# Shaping a nanobody interface against a TetR family regulator

The target was a bacterial transcriptional regulator of the TetR family: MGLREEKKAKTKKRISDLATGLFIEKGFANVTVAEIAQKAEVSVPTLFNYFPTKESFVFDEETERERGFLDAVLNRKKGTSILDALLDHGLKSSAFKPEYLNNSGSFRELVQSTPELSAYERQLSMRYEKSLADVLQKEASKKLQRAQAEAIARFLLDAFYRAIDSSNPKATLVSLFKLIKEGWDE

The starting binder was a 122-residue nanobody: QWQLVESGGGLVQAGGSLRLSCTASGFTLSDAYVGWYRQTAGNEREWVAFIFDETTTDYADSVKGRFTISRDNAKNTVYLQMNSLKPEDTAVYYCAAMVFQYGPFKYFKLYWGQGTPVTVSS

Co-folded model of the target and the binder:
């Protein structure tokens, strides 16, 4: 990533974090794009260069996050399983650092209580599930039916959400990946 | 181990001033979205003010011009300077910090203090 793209990413992150805070404080419907622009000290056209819709302020870096878990599979070392590559990718994220653990997550409360954000998240989730399923079908050593690839993708993506919200995120993530690796039979 | 602790509350006569402090230990406030809230008995918690980064602030209409929120990153502390206090400002005051975190998905952690009571007598 070049210096120009680094500056754009930092600005985009700052604006997303500010907008998310405003939505939590005032409610999604009660915060306008104009208010976000004024408080971030940027023009409305500049905001639309970063965020094509009001919902997208909350889900910053959505394409970068997608690319990250796809690349973890595609660029894995020879001999590394797909599951191990995805587990390692998840455990390396800042969300699993000790200084961020053992706290309530209000992000899900914002999204779940806001119909527009819930709908947007469902669309993102389906996009991520589809793209991960595509990569699983391409990379798996044994042929996967489409339904199998989609079910595995959904389970793995959901595992990250459940682990981050748990009392012991790292152990929970490892346990959930172990569950799919071994298969449940009681 | 984390804590977020408010201080500076008390009893003051109408027209007086108080400065509330909100100090974090175990995590850093400098990048957090920090808000002050207040609650009277039997009512929902009311937003009062926020500060994000060094200069981004806003206030509820009921306190605009009377209250000022500020930050001292060296002390890991956010302040609420409350001037021209009125009896209707009587409440328990809470600070809260949203610390954004990143992984495969975006989320944040919300930290609350225990509250500091403020009473404004007429």
């Amino acid at each position: 990533m070049g210096l120009r793209e680094e500056k754009k990413a930092k600005t985009k992150k700052r604006i997303s974090d500010l907008a998310t805070g405003l939505f939590i404080e005032k409610g999604f419907a009660n915060v306008t794009v104009a208010e976000i622009a004024q408080k971030a000290e940027v023009s409305v056209p500049t905001l639309f260069n970063y965020f094509p819709t009001k919902e997208s302020f909350v889900f910053d870096e959505e394409t970068e996050r997608e690319r990250g878990f796809l690349d973890a599979v595609l660029n894995r070392k020879k001999g590394t399983s797909i599951l191990d590559a995805l587990l390692d990718h998840g455990l390396k994220s800042s969300a699993f650092k000790p200084e961020y653990l053992n706290n309530s997550g209000s992000f899900r409360e914002l999204v779940q209580s806001t119909p527009e954000l819930s709908a947007y998240e469902r669309q993102l989730s389906m996009r991520y599930e589809k793209s991960l399923a595509d990569v699983l079908q391409k990379e798996a050593s044994k042929k996967l039916q489409r339904a199998q690839a989609e079910a595995i993708a959904r389970f793995l993506l959901d595992a990250f959400y459940r682990a981050i919200d748990s009392s012991n995120p790292k152990a929970t993530l490892v346990s959930l990946f172990k569950l799919i690796k071994e298969g449940w039979d009681e | 181990q984390w804590q977020l602790v408010e201080s500076g509350g008390g009893l003051v006569q109408a027209g007086g001033s108080l400065r509330l402090s909100c100090t974090a230990s175990g995590f850093t406030l400098s990048d957090a979205y920090v808000g002050w809230y207040r609650q009277t008995a039997g009512n929902e918690r009311e937003w009062v003010a926020f500060i994000f980064d060094e200069t981004t602030t806003d206030y509820a209409d009921s306190v605009k011009g009377r209250f000022t929120i500020s930050r001292d990153n060296a002390k890991n502390t956010v302040y609420l300077q409350m001037n021209s206090l009125k009896p209707e400002d009587t409440a328990v005051y809470y600070c809260a910090a949203m610390v954004f975190q990143y992984g495969p998905f975006k989320y944040f952690k919300l930290y609350w203090g225990q509250g500091t009571p403020v009473t404004v007598s007429s």

The site was mostly helical. Target residues K13 to K26 mixed charged side chains with a nonpolar patch formed by L18, G21, L22 and I24, and K39 lay to one side. A second target surface included Y100, N103, S106 and F107. The nanobody met the first stretch with its three CDR loops and part of its framework, while CDR3 also reached across to the second.

All structures and binding changes described here were computed predictions, not measurements. Each round made one edit to the baseline, meaning the best design up to that point. Residues are numbered sequentially along each chain, without an antibody numbering scheme.

## Around target I24 and E25

Round 1 made the edit M98I in CDR3. Binding-wise, the variant was predicted to be improved. The methionine had rested against target I24 and E25, whereas the isoleucine touched only I24. Elsewhere, the backbone of binder G103 lost a hydrogen bond to target R65. A shorter, less flexible hydrocarbon may have suited the nonpolar I24 without crowding the glutamate, although the contacts alone did not explain the gain. M98I was carried forward.

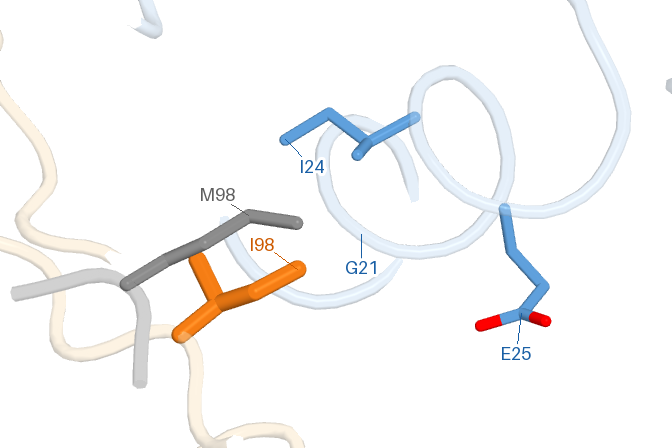
M98I is shown beside target G21, I24 and E25, with the old side chain in gray, the new one in orange and target residues in blue. Throughout, dashed lines are the polar contacts of just the one model drawn; some don't hold up in repeat predictions, and the text doesn't count them.

Round 2 introduced F50H in CDR2. The binder with this edit was predicted to outbind the baseline by a wide margin. The phenylalanine had leaned on target L22 and K39; the histidine instead lay against target E25 and hydrogen-bonded to it. Binder Y33 also gained a hydrogen bond to E25, and binder F108 came against target T20. Meanwhile, binder Y37 lost its contacts with E25, and binder T56 left target K39.

Histidine keeps a flat ring but adds nitrogens that can donate a hydrogen bond to a carboxylate, which phenylalanine cannot do. A better set of partners for E25 was therefore the likely source of the gain. F50H joined the baseline.

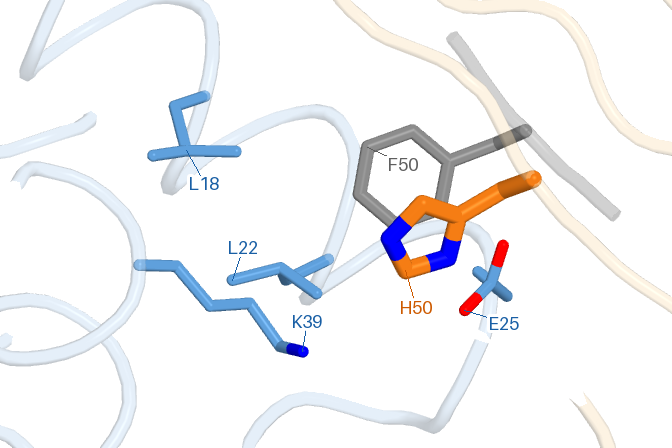
F50H is shown with target L18, L22, E25 and K39.

Round 3 tested F108L in CDR3. Checked in silico, it looked like a downgrade. The phenylalanine had spanned target T20, I24, S106, F107 and L110, linking the two parts of the site. Leucine kept I24, S106 and F107 but no longer reached T20 or L110. It probably filled this broad space less completely, and new packing between binder K106 and target F107 did not compensate. The baseline kept F108.

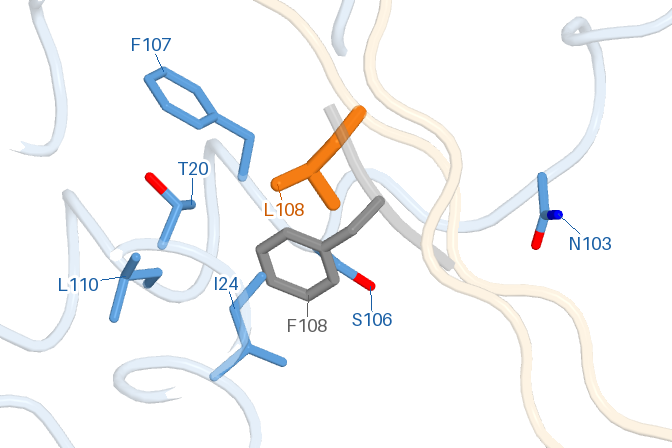
F108L is shown among target T20, I24, S106, F107 and L110.

## From target S16 to K39

Round 4 placed K106Y in CDR3. In the model, the variant behaved as a compromised binder. The lysine had formed a salt bridge with target D17 and hydrogen bonds to target S16 and T20, including the S16 backbone. Tyrosine lay against target R65 and F107 instead, while binder P104 picked up target H89. An acid flanked by hydroxyl groups is a natural home for an ammonium group, and aromatic packing was apparently a poor exchange. K106 was retained.

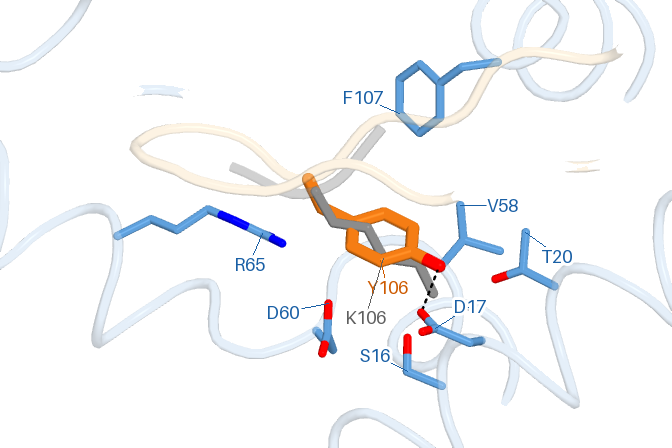
K106Y is shown with the old binder laid onto the new pose, near target S16, D17, T20, R65 and F107.

Round 5 made the edit Y33N in CDR1. Given this edit, the variant was expected to fall far short of the baseline in binding the target. The tyrosine had covered target G21, L22 and E25 and hydrogen-bonded to E25. The variant could not be placed reliably on the target, so its contacts were unknown. Asparagine was plausibly too short and polar to cover the surface left open by the target glycine and still reach the glutamate. Y33 stayed.

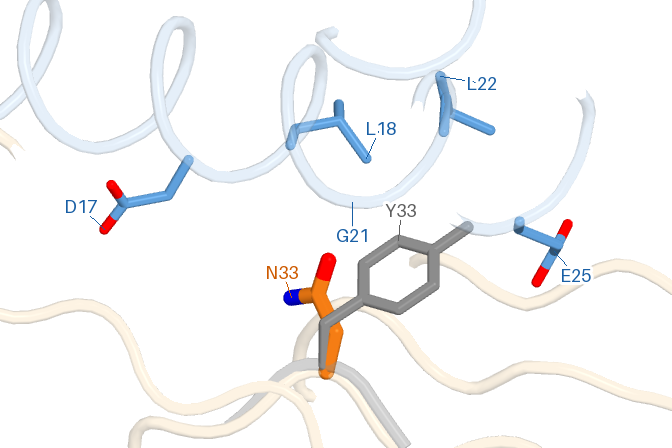
Y33N is shown with the variant laid onto the earlier design's pose, beside target D17, L18, G21, L22 and E25.

Round 6 tested D58S in CDR2. The variant's predicted affinity was lower than that of the baseline. The aspartate had formed a salt bridge with target K39 while sitting near the like charge of target E35. Serine removed that potential repulsion and hydrogen-bonded to K39, but gave up the charge pair. The result suggested that the salt bridge was worth more than the nearby acid cost, and D58 was kept.

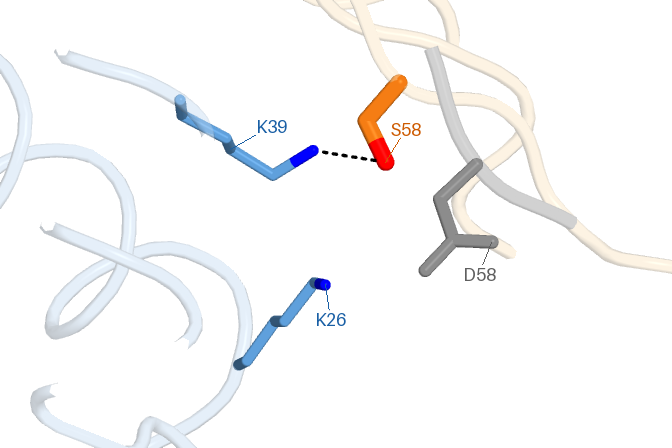
D58S is shown with target K26 and K39.

## CDR3 along target S94 to F107

Round 7 introduced G103L in CDR3. Binding-wise, the variant was predicted to be essentially unchanged. The glycine had only grazed target E61 and S94, and the leucine made similarly faint contact with target S94, A95 and Y100. Binder K106 gained a hydrogen bond to the backbone of target F57, with no evident net benefit. There seemed to be room for the leucine but no pocket to reward it. The edit was not carried forward.

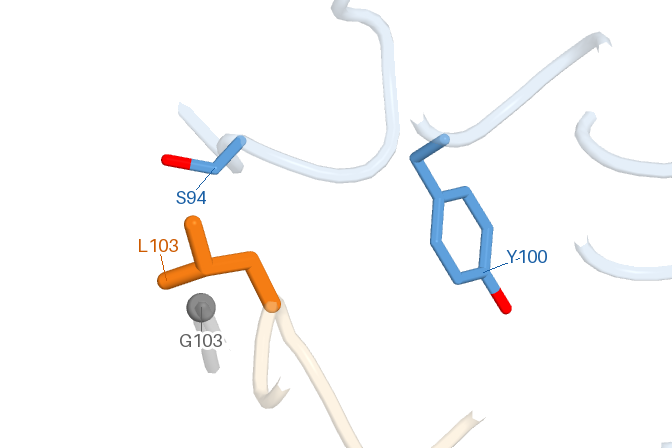
G103L is shown near target S94 and Y100.

Round 8 made the edit Y107S, also in CDR3. The binder with Y107S roughly matched the baseline in computed binding. The tyrosine had brushed target Y100, N103 and F107, and the serine stayed loosely near these and S104. Binder H50 and D58 gained packing against target K39, while binder K106 lost its hydrogen bond to target T20. In this baseline, the large ring apparently contributed little. With no advantage to the edit, Y107 remained.

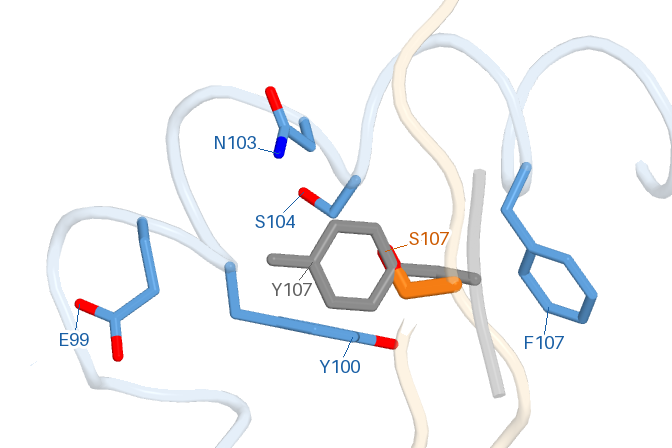
Y107S is shown with target E99, Y100, N103, S104 and F107.

Round 9 tested K109H in CDR3. The in silico comparison looked like a wash. The lysine had lain at the fringe of target N102, N103 and S106, without a salt bridge. Histidine settled more closely against N103, and binder Y107 gained contact with target I164. Unlike binder K106, this lysine had no charged partner on the target, which may explain why it was replaceable. The baseline did not change.

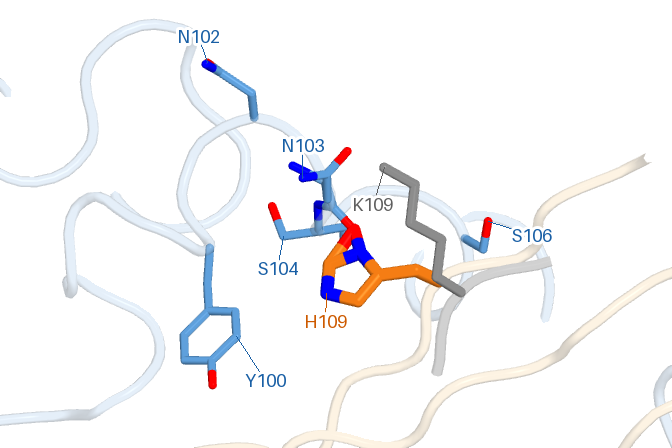
K109H is shown near target Y100, N102, N103, S104 and S106.

Round 10 placed L110Y near the end of CDR3. The variant behaved as a weaker binder in the prediction. The leucine had scarcely met target S106, and the tyrosine only skimmed target I24 and S106. New packing appeared elsewhere, between binder Y33 and target L18, binder D58 and target K39, and binder Y107 and target I164. These contacts did not explain the decline, a reminder that added contacts need not improve a design. The binder kept L110.

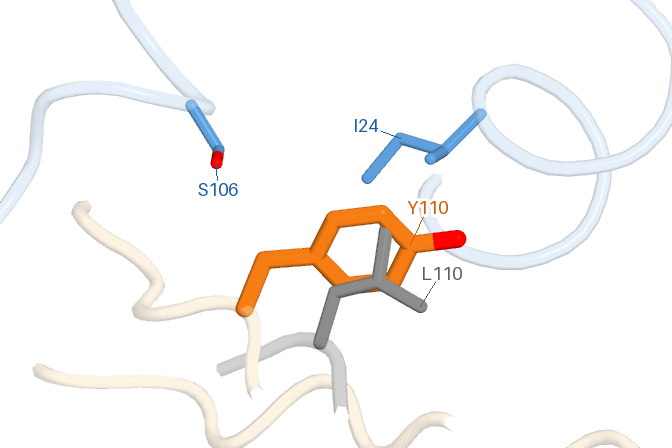
L110Y is shown with target I24 and S106.

## Around target D17 and the neighboring surface

Round 11 introduced K106P in CDR3. With this edit, the variant was expected to bind far more weakly than the baseline. Proline could supply neither the lysine's salt bridge to target D17 nor its hydrogen bonds to target S16 and T20, and no trustworthy bound arrangement emerged. Both replacements at this position removed the ammonium group, which pointed to a shared cause. Proline's constrained backbone may also have distorted the loop. K106 again stayed.

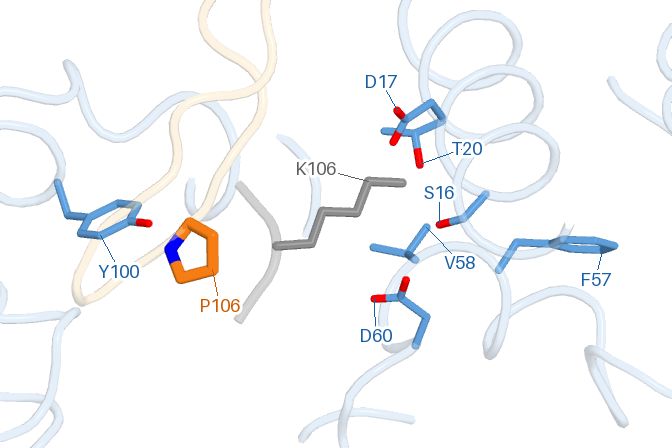
K106P is shown with the variant laid onto the earlier design's pose, near target S16, D17, T20, V58 and D60.

Round 12 made the edit Y102G in CDR3. As modelled, the variant's affinity was higher than that of the baseline. The tyrosine had lain against target K13 and D17, hydrogen-bonded to D17, and made a backbone hydrogen bond to target Y100. Glycine retained only a glancing contact with Y100.

The surrounding interface shifted as well. Packing appeared between binder F105 and target F107, binder K106 and target S16, and binder D58 and target K39. Target T20 lost its hydrogen bond from binder K106 and its contact with binder F108. Glycine may have freed the loop to seat its other side chains better, since the local contacts alone would have suggested a loss. Y102G entered the baseline alongside M98I and F50H.

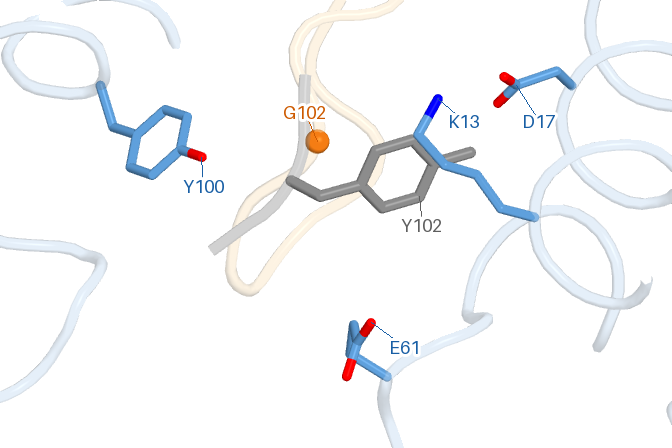
Y102G is shown with target K13, D17, E61 and Y100.

Round 13 tested Y33Q in CDR1. In predicted binding, the variant was impaired. Glutamine hydrogen-bonded to the backbone of target D17, but gave up the tyrosine's coverage of target G21, L22 and E25 and its hydrogen bond to E25. Binder F52 moved from target D17 to L22, binder W47 and D58 engaged target K26, and binder Y107 left target N103. Together with Y33N, this implied that an amide could not stand in for a broad ring tipped with a hydroxyl. The edit was set aside.

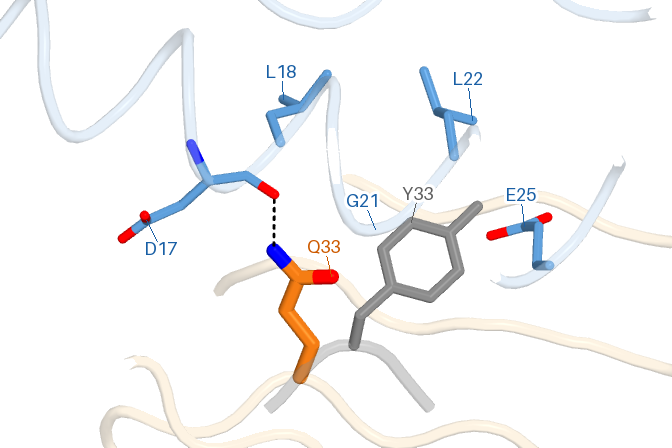
Y33Q is shown beside target D17, L18, G21, L22 and E25.

Round 14 placed F100Q in CDR3. The binder with F100Q was predicted to underperform the baseline severely. The phenylalanine had lain across target D17 and T20, about one helical turn apart. The glutamine variant yielded no dependable complex from which to read new contacts. A flexible polar chain probably could not replace the flat, nonpolar face that braced CDR3 against this helix. F100 was retained.

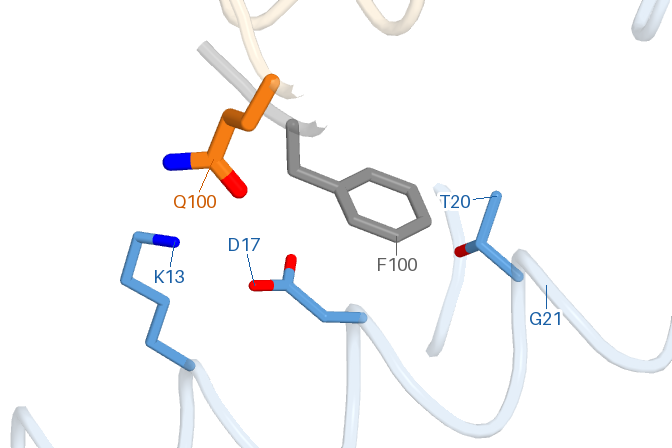
F100Q is shown with the variant laid onto the earlier design's pose, near target K13, D17, T20 and G21.

Round 15 introduced G103S in CDR3. Assessed in silico, it looked like a step down. The glycine had made only light contact with target E61 and Y100, whereas the serine formed a backbone hydrogen bond to target S94. Binder Y107 exchanged its packing against target N103 and F107 for A95, and binder F108 regained target T20.

Size alone was an unlikely cause, because leucine had been tolerated here, although that was before Y102G. The displacement of binder Y107 may have mattered in the altered loop, but the contacts did not settle the question. The baseline kept G103.

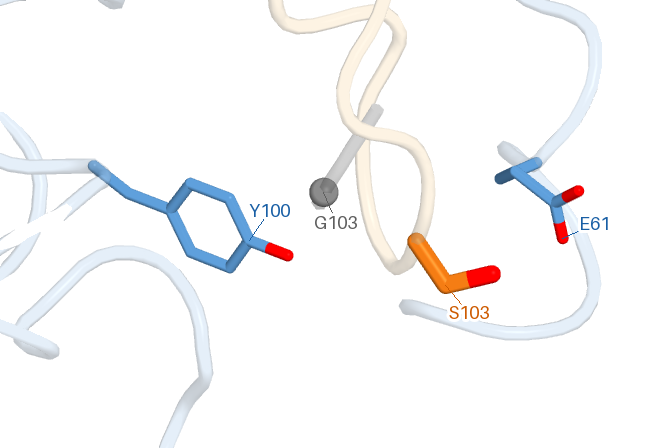
G103S is shown with target E61 and Y100.

## The interface as a whole

The best design of the series carried M98I, F50H and Y102G: QWQLVESGGGLVQAGGSLRLSCTASGFTLSDAYVGWYRQTAGNEREWVAHIFDETTTDYADSVKGRFTISRDNAKNTVYLQMNSLKPEDTAVYYCAAIVFQGGPFKYFKLYWGQGTPVTVSS

It was predicted to bind far better than the starting nanobody, and its interface was modelled with confidence.

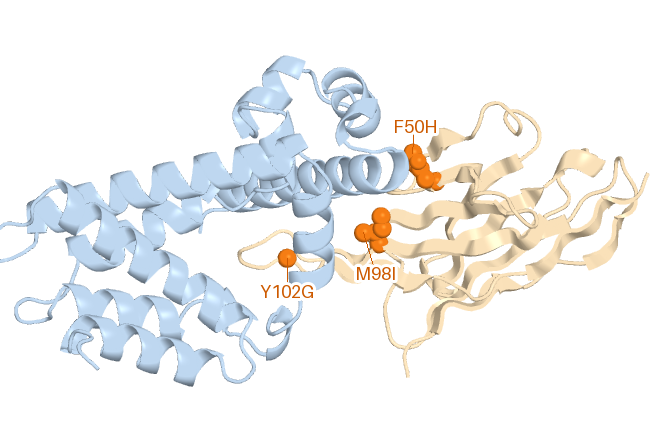
The whole final complex is shown with the target in pale blue, the binder in pale orange and the side chains that differ from the start as orange spheres.

The predictions favored a binder that gave the target's acidic residues suitable partners and covered the helix between them with rings. Target E25 took hydrogen bonds from binder Y33, W47 and H50, all aromatic side chains with a polar donor. Target D17 and D60 paired with the positive charge of binder K106. At the flanks, acidic binder D58 and D53 met target K39 and R14, respectively.

For packing, the predictions favored aromatic rings at binder positions 33, 100 and 108, and a compact isoleucine at 98 against target I24. Binder F52 and F105 added further coverage, although they, like W47 and D53, were never varied. Glycine was preferred to tyrosine at binder position 102. Positions 107 and 109 tolerated the edits tried, while 103 offered no predicted gain over glycine.

The edits to avoid, by these predictions, were those that traded binder Y33 or F100 for an amide, shrank F108, removed the charge of K106 or D58, or put tyrosine at 110 or serine at 103. The heaviest predicted penalties came with asparagine at binder position 33, glutamine at 100 and proline at 106.